# Substitutions in a minibinder against an Acinetobacter kyonggiensis DUF4116 domain-containing protein

Target sequence: MALRKDGMAIRDILNPTSSMCLMAIENNPMSIQFIDNPSKDLCEYAVKLRPYAIQYIDVYYEDLWMKAVEQRAYVIQFLKEYSEKILKYALHCNPLSLKYIKKEFQSEVIINFALSKDATMKKYIR

Starting binder sequence: EEESEMEKIIIEDIIEILFEIIEELEKFIFRLKKIGNDEAKEIADELEKIVKKLEEILEELKELL

Predicted complex (target, then binder):
């Protein structure tokens, strides 16, 4: 089936079935951006395969964000709204997350937490 | 139009790969600095230069999106 070879082809399918969405995500998790109102399970699957796909998931799932930042620090840059919990968790998993945390999210609390984990992170303060 | 969309998909894939490479290189740099001898420090410095170049390329690629 074409979706097994090119998951991004789902963009051209009107009202795809759950099975088609799953095949598209298995081939390329970035296909999530073309699926209208994807289920939480589908979103979790896409992020498990490629955390980078989190940027295309419009619904905020706190647990999904925690899994994404645990897998890859750089995805914290896609966080749309300030969340002390997610920002601290990202820094707990990897202090290098500060490099990718937006300036507007670098509150005094977040900066102090980052430096408590690794003082050399001071070079990423914006 | 369709070529431009394909190009953006390819560029985005490359950007993701660069982020992953940078993240792994920074882990190696951290480990080398923990060793602390002059040779490890020299290698860490060279890797930091590579990271900076990759970051420049990453920013250029983002401008194509």
């Amino acid at each position: 089936m074409a979706l097994r070879k090119d998951g991004m082809a789902i963009r051209d399918i009107l009202n795809p079935t759950s099975s088609m969405c799953l095949m598209a995500i298995e081939n390329n998790p970035m296909s999530i951006q073309f699926i209208d109102n994807p289920s939480k399970d589908l979103c979790e699957y896409a992020v498990k395969l490629r955390p980078y796909a989190i940027q295309y998931i419009d619904v905020y799932y706190e647990d999904l964000w925690m899994k994404a930042v645990e897998q890859r620090a750089y995805v914290i840059q896609f966080l749309k709204e300030y969340s002390e919990k997610i920002l601290k968790y990202a820094l707990h998993c990897n202090p290098l997350s500060l490099k990718y945390i937006k300036k507007e999210f670098q509150s005094e609390v977040i900066i102090n937490f980052a430096l408590s984990k690794d003082a050399t992170m001071k070079k990423y303060i914006r | 139009e369709e070529e431009s969309e394909m190009e953006k998909i390819i560029i985005e894939d490359i950007i993701e790969i660069l982020f992953e490479i940078i993240e792994e290189l920074e882990k190696f740099i951290f480990r080398l600095k923990k060793i602390g001898n002059d040779e490890a420090k020299e290698i860490a410095d060279e890797l930091e230069k590579i990271v900076k170049k990759l970051e420049e390329i990453l920013e250029e690629l983002k401008e194509l999106l």

The target is a DUF4116 domain-containing protein from Acinetobacter kyonggiensis. Its largely helical site mixes tyrosines (Y52, Y56, Y74, Y100) and hydrophobic residues (M30, F34, L96, M121) with basic residues (R50, R72, K99, K123) and the acidic D118. The 65-residue binder initially meets it mainly through helix 1, with E55 reaching over from helix 2. All structures and changes in binding reported here are computed, not measured.

## I15L, E23A, E26S

Predicted affinity with I15L, E23A and E26S is severely compromised relative to the starting design, which remains the running best. Binder I15 only grazes target Y52, but E23 pairs with target R72 and hydrogen-bonds to the A73 backbone, and E26 pairs with target K99. Losing both carboxylates may explain why the candidate has no reliable pose.

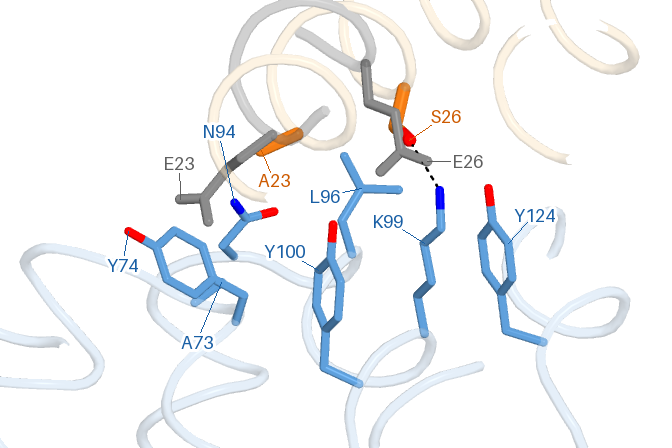
E23A and E26S near target A73, L96 and K99, with old side chains gray, new ones orange and target residues blue. Throughout, dashed lines are the polar contacts of just the one model drawn; a bond that most other predictions lack is treated as absent in the text.

## F19W, E26D

Carrying F19W and E26D, the binder is greatly improved in predicted binding and becomes the running best. The larger ring at position 19 still lies against target Y74, Q77 and Y100, though no longer Y52. The shorter D26 leaves target L96, keeps the K99 salt bridge and adds a hydrogen bond to Y100. Binder F30 now contacts target L96 and D118, while E23 loses its R72 salt bridge. Neither substitution can be credited alone.

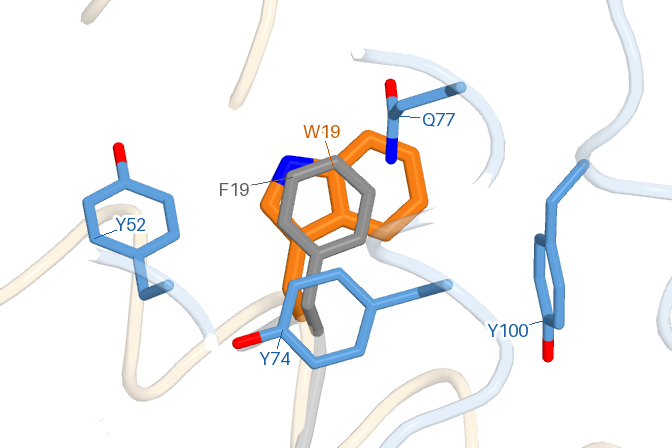
F19W among target Y52, Y74, Q77 and Y100.

## E5Q, E23L, K27R

Judged against the running best, the E5Q, E23L, K27R candidate has a looser modelled hold. Q5 loses the salt bridge to target R11, and R27 only brushes target N94 and L96. L23 rests on target Y74 and Y100 but cannot make glutamate's hydrogen bonds to the A73 and Y74 backbone, a plausible cost.

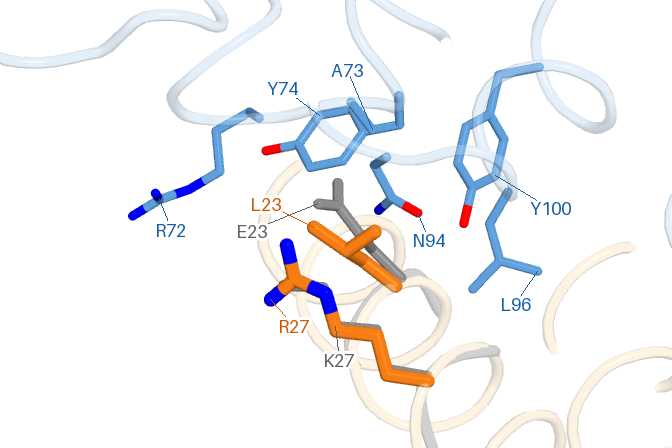
E23L and K27R near target R72, A73, Y74 and L96.

## E20F, E23H, V51R

With E20F, E23H and V51R, predicted binding deteriorates sharply, and no dependable pose emerges. Two binder acids beside target R72 and Y74 give way to rings, while helix 2 gains an arginine near target K99. Poorer charge complementarity is a likely cause.

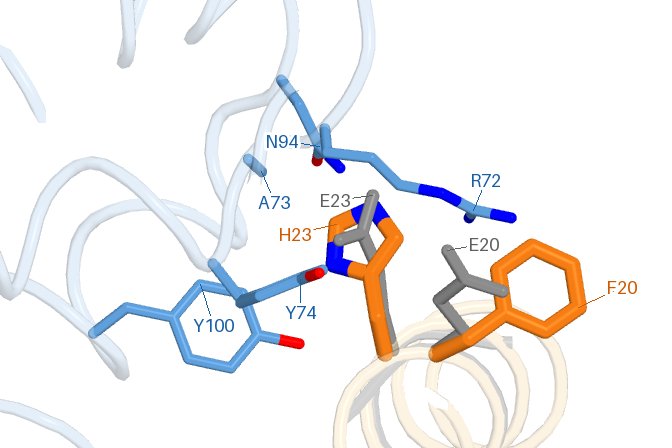
E23H and E20F, laid onto the earlier design's pose, near target R72, A73 and Y74.

## D13T, E55R

Swapping in D13T and E55R gives a much weaker predicted binder whose placement is uncertain. Binder D13 pairs with target R50 and E55 with target K99, and both acids are removed. The charge reversal at 55 may add repulsion.

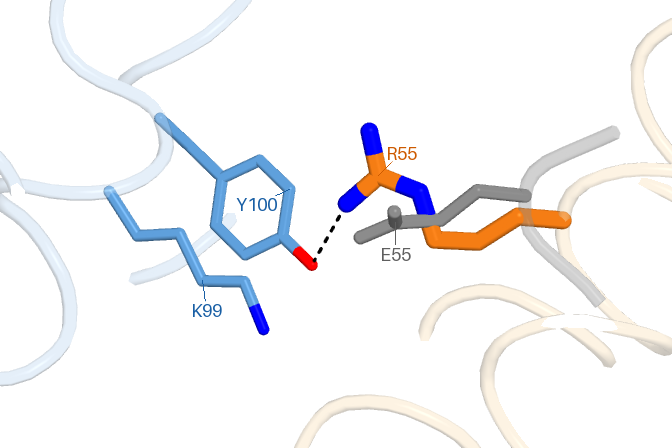
E55R beside target K99 and Y100.

## D13E, W19F, F30R

Predicted affinity with D13E, W19F and F30R is essentially unaltered, so the running best stands. E13 loses the salt bridge to target R50, and F19 regains target Y52. R30 gives up packing on target M121 but pairs with D118. Binder D26 also loses its hydrogen bond to target Y100, so gains and losses may cancel.

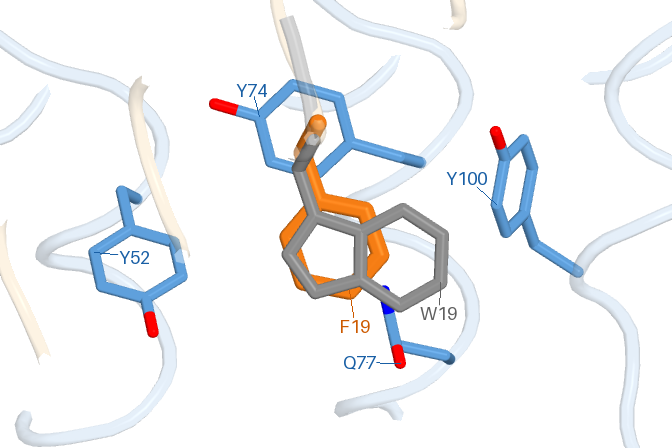
W19F among target Y52, Y74, Q77 and Y100.

## D13Y, E20D, F30Y

Carrying D13Y, E20D and F30Y, the binder is improved in predicted binding, and all three are carried forward. Y13 packs against target R50 in place of a salt bridge, suggesting that this position needs no acid. D20 adds a salt bridge to target R72 and a hydrogen bond to Y74, and E23 pairs with R72 again. Y30 keeps the packing on target L96 and M121, while its hydroxyl allows a hydrogen bond to D118. The individual contributions are unresolved.

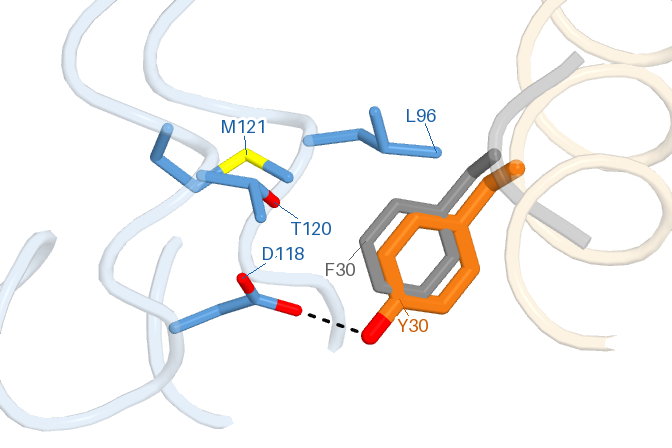
F30Y against target L96, D118, T120 and M121.

## D20W, E48W

The D20W, E48W candidate's computed hold is looser than that of the running best. W20 still touches target R72 but loses the salt bridge and the Y74 hydrogen bond. On helix 2, W48 makes no lasting contact where glutamate pairs with target K123. Added bulk apparently does not repay the lost polar interactions.

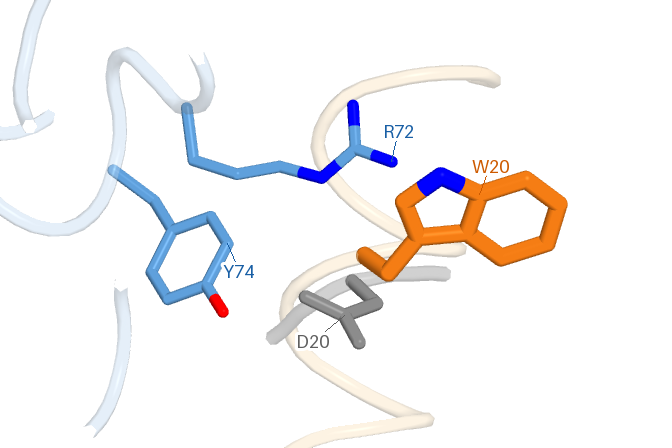
D20W beside target R72 and Y74.

## E12I, E16F, K27F

With E12I, E16F and K27F, predicted binding falls steeply, leaving no trustworthy pose. The hydrophobic replacements cannot reproduce E12's hydrogen bond to target Y56 or E16's salt bridge to target R50. That loss may outweigh removing binder K27's positive charge from beside target R72.

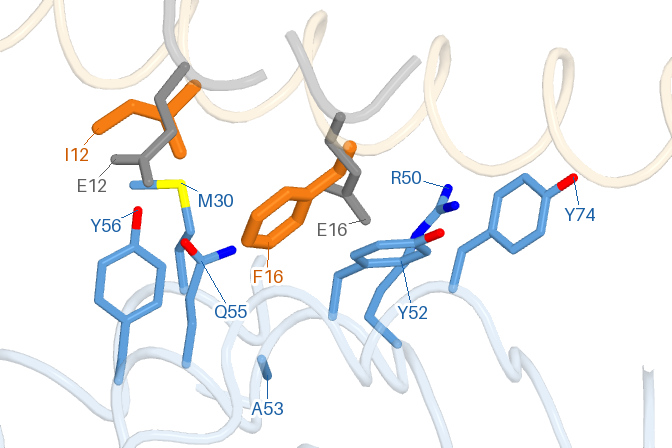
E16F and E12I near target M30, R50, Y52 and Y56.

## E23K, E24Y, Y30F

Swapping in E23K, E24Y and Y30F yields a far weaker predicted binder with no settled pose. Two acids that pair with target R72 disappear, and one becomes a lysine that probably repels it. F30 also lacks the hydroxyl that bonds to target D118, although earlier running bests accommodate phenylalanine there.

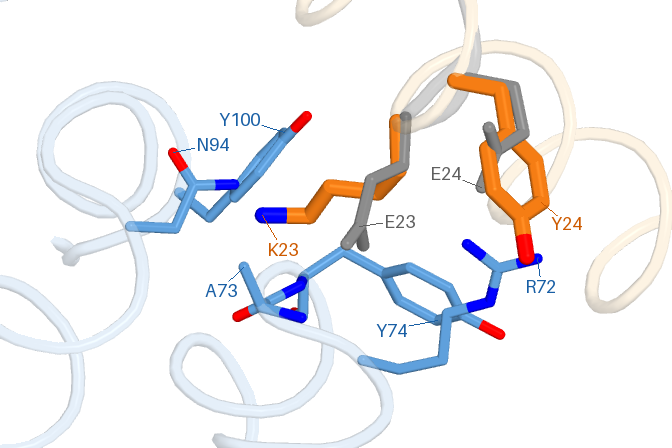
E23K and E24Y, laid onto the earlier design's pose, near target R72, A73 and Y74.

## E12G, E23R, K33Q

Predicted affinity with E12G, E23R and K33Q is heavily compromised, and the pose is unresolved. Glycine removes the side chain lying against target Y52 and Y56 and may destabilize helix 1. Arginine puts a positive charge where glutamate engages target R72 and the neighboring backbone. Removing binder K33's charge near target K123 does not rescue the candidate.

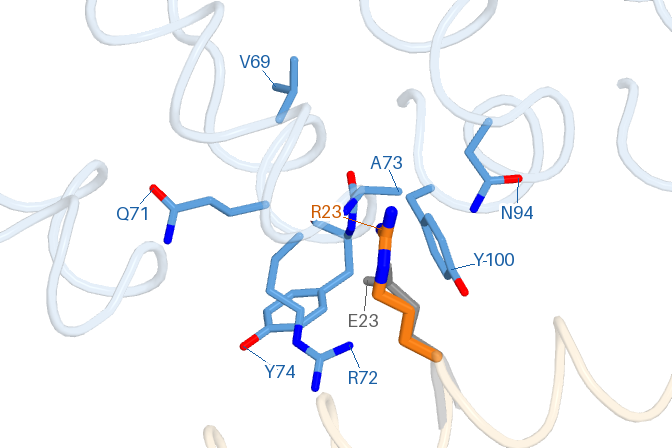
E23R, laid onto the earlier design's pose, near target R72, A73 and Y74.

## E5K, E16S, I17V

Carrying E5K, E16S and I17V, the binder improves in predicted binding and becomes the running best. Position 5 trades its salt bridge with target R11 for packing on F34. S16 replaces the salt bridge to target R50 with hydrogen bonds, including one involving backbone, and V17 just reaches R50. Binder K8 and I9 gain hydrogen bonds to target Q33 and N28, respectively. The small serine may let this end of helix 1 sit closer, but its effect is not isolated.

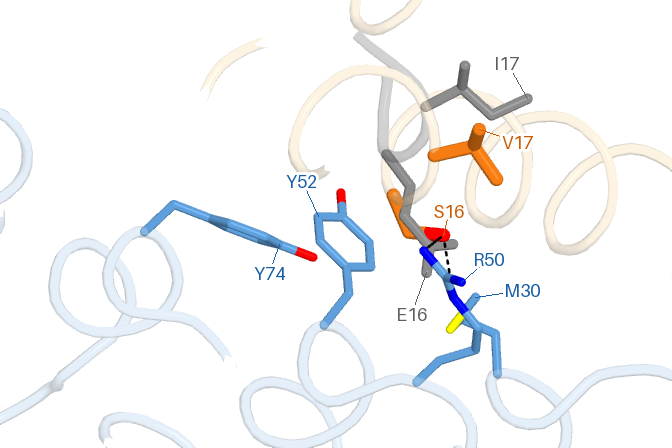
E16S and I17V near target M30, R50, Y52 and Y74.

## E12T, E24D

Judged against the running best, the E12T, E24D candidate's predicted hold is neither firmer nor looser, and it is not retained. T12 loses the hydrogen bond to target Y56 but keeps the one to Q33, along with packing on M30 and Y56. D24 still pairs with target R72. Shorter polar side chains appear sufficient at both positions.

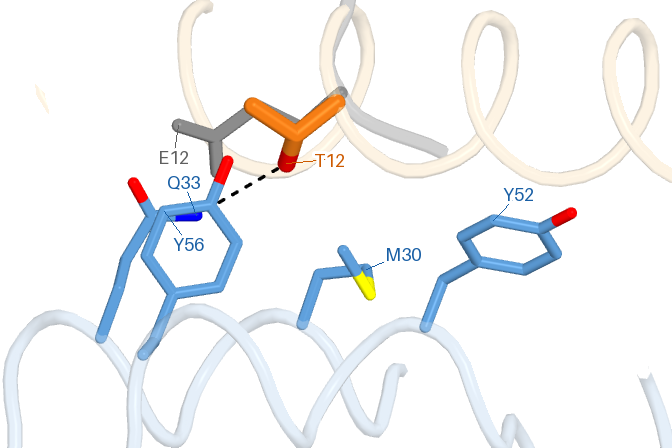
E12T among target M30, Q33, Y52 and Y56.

## K33E, K41N

With K33E and K41N, predicted binding holds steady, and the running best stays. Binder E33 turns a like-charge approach to target K123 into a salt bridge, while position 41 on helix 2 has no steady contact either way. Binder D20 loses its hydrogen bond to target Y74, but other bonds form, and the contacts do not clearly explain the lack of gain.

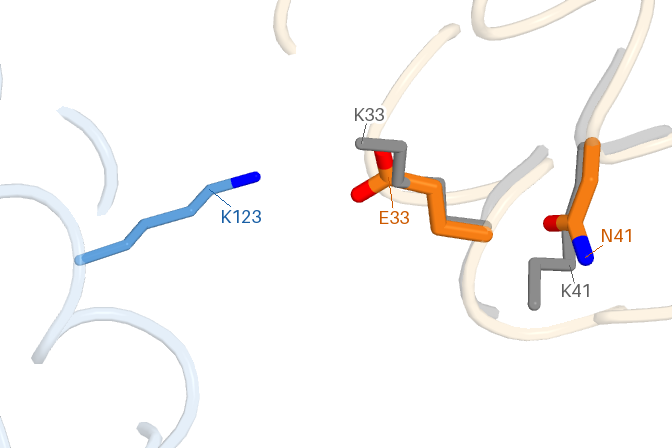
K33E and K41N, with target K123.

## E12L, V17G, E23R

Swapping in E12L, V17G and E23R produces a much weaker predicted binder that cannot be placed reliably. Leucine cannot make E12's hydrogen bonds to target Q33 and Y56, and glycine may loosen helix 1. Arginine again replaces the acid facing target R72, a likely contributor.

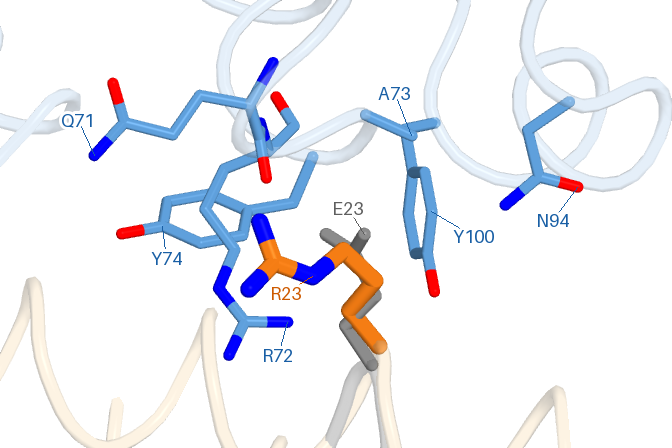
E23R, laid onto the earlier design's pose, beside target R72, A73 and Y74.

## I10L, W19Y, K27Y

Predicted affinity with I10L, W19Y and K27Y is compromised. L10, like isoleucine, only skims target N28, and Y27 hardly reaches target L96. Y19 keeps tryptophan's partners and adds a hydrogen bond to target Q77. The cost may lie elsewhere, as binder D26 loses its packing on target K99 and its bond to Y100, although that bond is also lost in a neutral candidate.

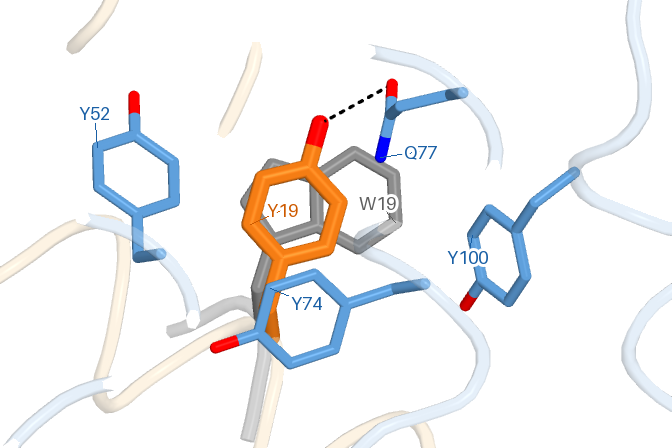
W19Y among target Y52, Y74, Q77 and Y100.

## W19D, E23V, K27D

Carrying W19D, E23V and K27D, the binder is severely impaired in predicted binding and has no credible pose. Aspartate replaces the ring among target Y52, Y74 and Y100, and valine cannot make E23's polar contacts. Any attraction between binder D27 and target R72 appears insufficient to compensate.

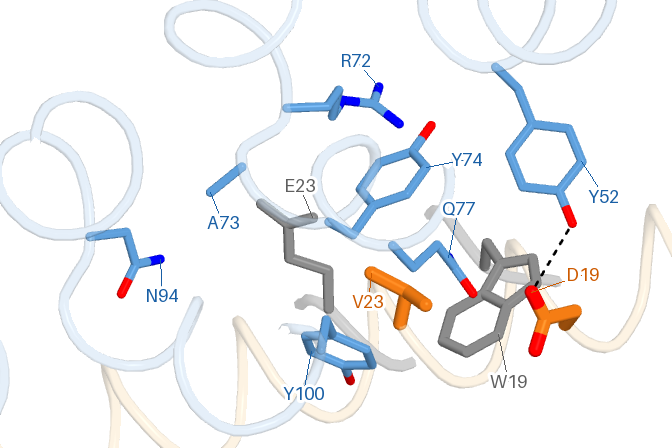
E23V and W19D near target Y52, R72, Y74 and Y100.

## E12T, E24D, K27M

The modelled hold of the E12T, E24D, K27M candidate about matches the running best, which is kept. T12 and D24 make the same contacts as in the earlier pair, so the comparison isolates K27M. Methionine removes the like charge near target R72 and lightly touches N94 and L96 without evident benefit, suggesting that this repulsion costs little.

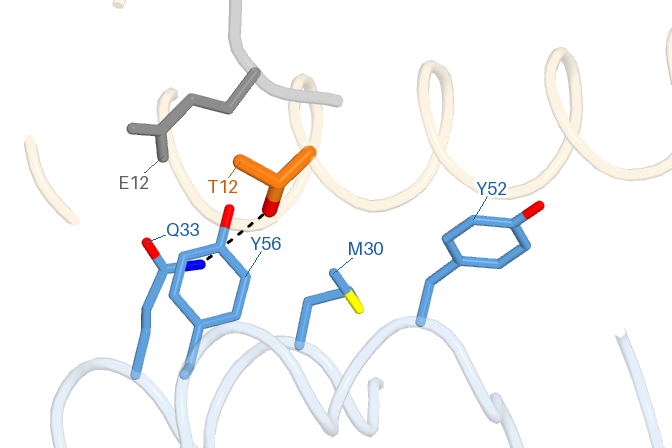
E12T near target M30, Q33, Y52 and Y56.

## E12T, K33E

With E12T and K33E, predicted binding holds steady, and neither is adopted. T12 again keeps its hydrogen bond to target Q33, and binder E33 again pairs with target K123. Two substitutions from separate neutral candidates remain neutral together.

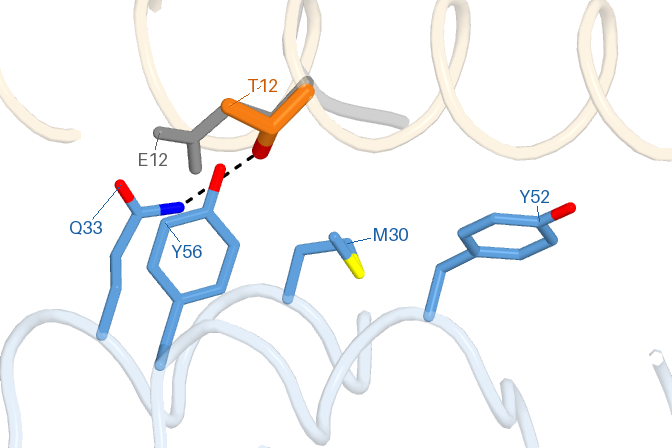
E12T beside target M30, Q33, Y52 and Y56.

## The final design and what the predictions favor

The best design carries E5K, D13Y, E16S, I17V, F19W, E20D, E26D and F30Y. Its predicted binding is far better than that of the start, and its interface is modelled with confidence.

Final binder sequence: EEESKMEKIIIEYIISVLWDIIEELDKFIYRLKKIGNDEAKEIADELEKIVKKLEEILEELKELL

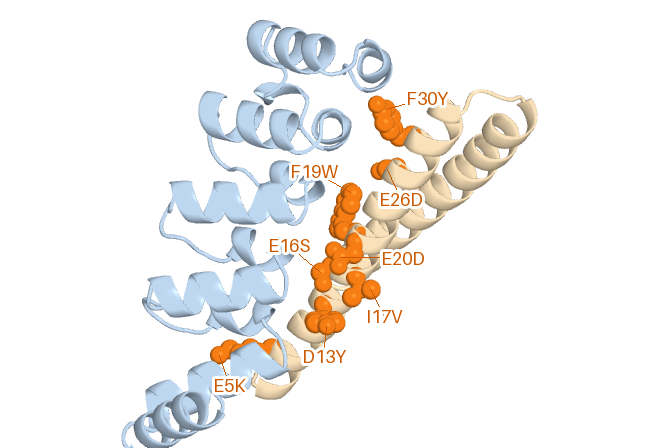
The final complex, with the target pale blue, the binder pale orange and side chains that differ from the start as orange spheres.

The predictions favor a helix that alternates aromatic packing with well-placed acids. Binder position 19 suits tryptophan or phenylalanine among the target's tyrosines. Y13 lies against target N28, P29, M30 and R50, and Y30 covers target L96 and M121 while bonding to D118. Position 12 suits a polar glutamate or threonine near target Q33 and Y56, and S16 offers hydrogen bonds to target R50.

Binder E23 has the most consistent support: it engages target R72 and the A73 and Y74 backbone, and every candidate replacing it fares worse, although always alongside other substitutions. The predictions also favor acids at binder 20 and 24 for target R72, at 26 and 55 for K99, and at 48 for K123.

They disfavor replacing these acids with basic or hydrophobic residues, putting an acid at 19, and introducing glycine into helix 1, though these too are tested only in combination. Relieving the like charges at binder 27 and 33 brings no predicted gain.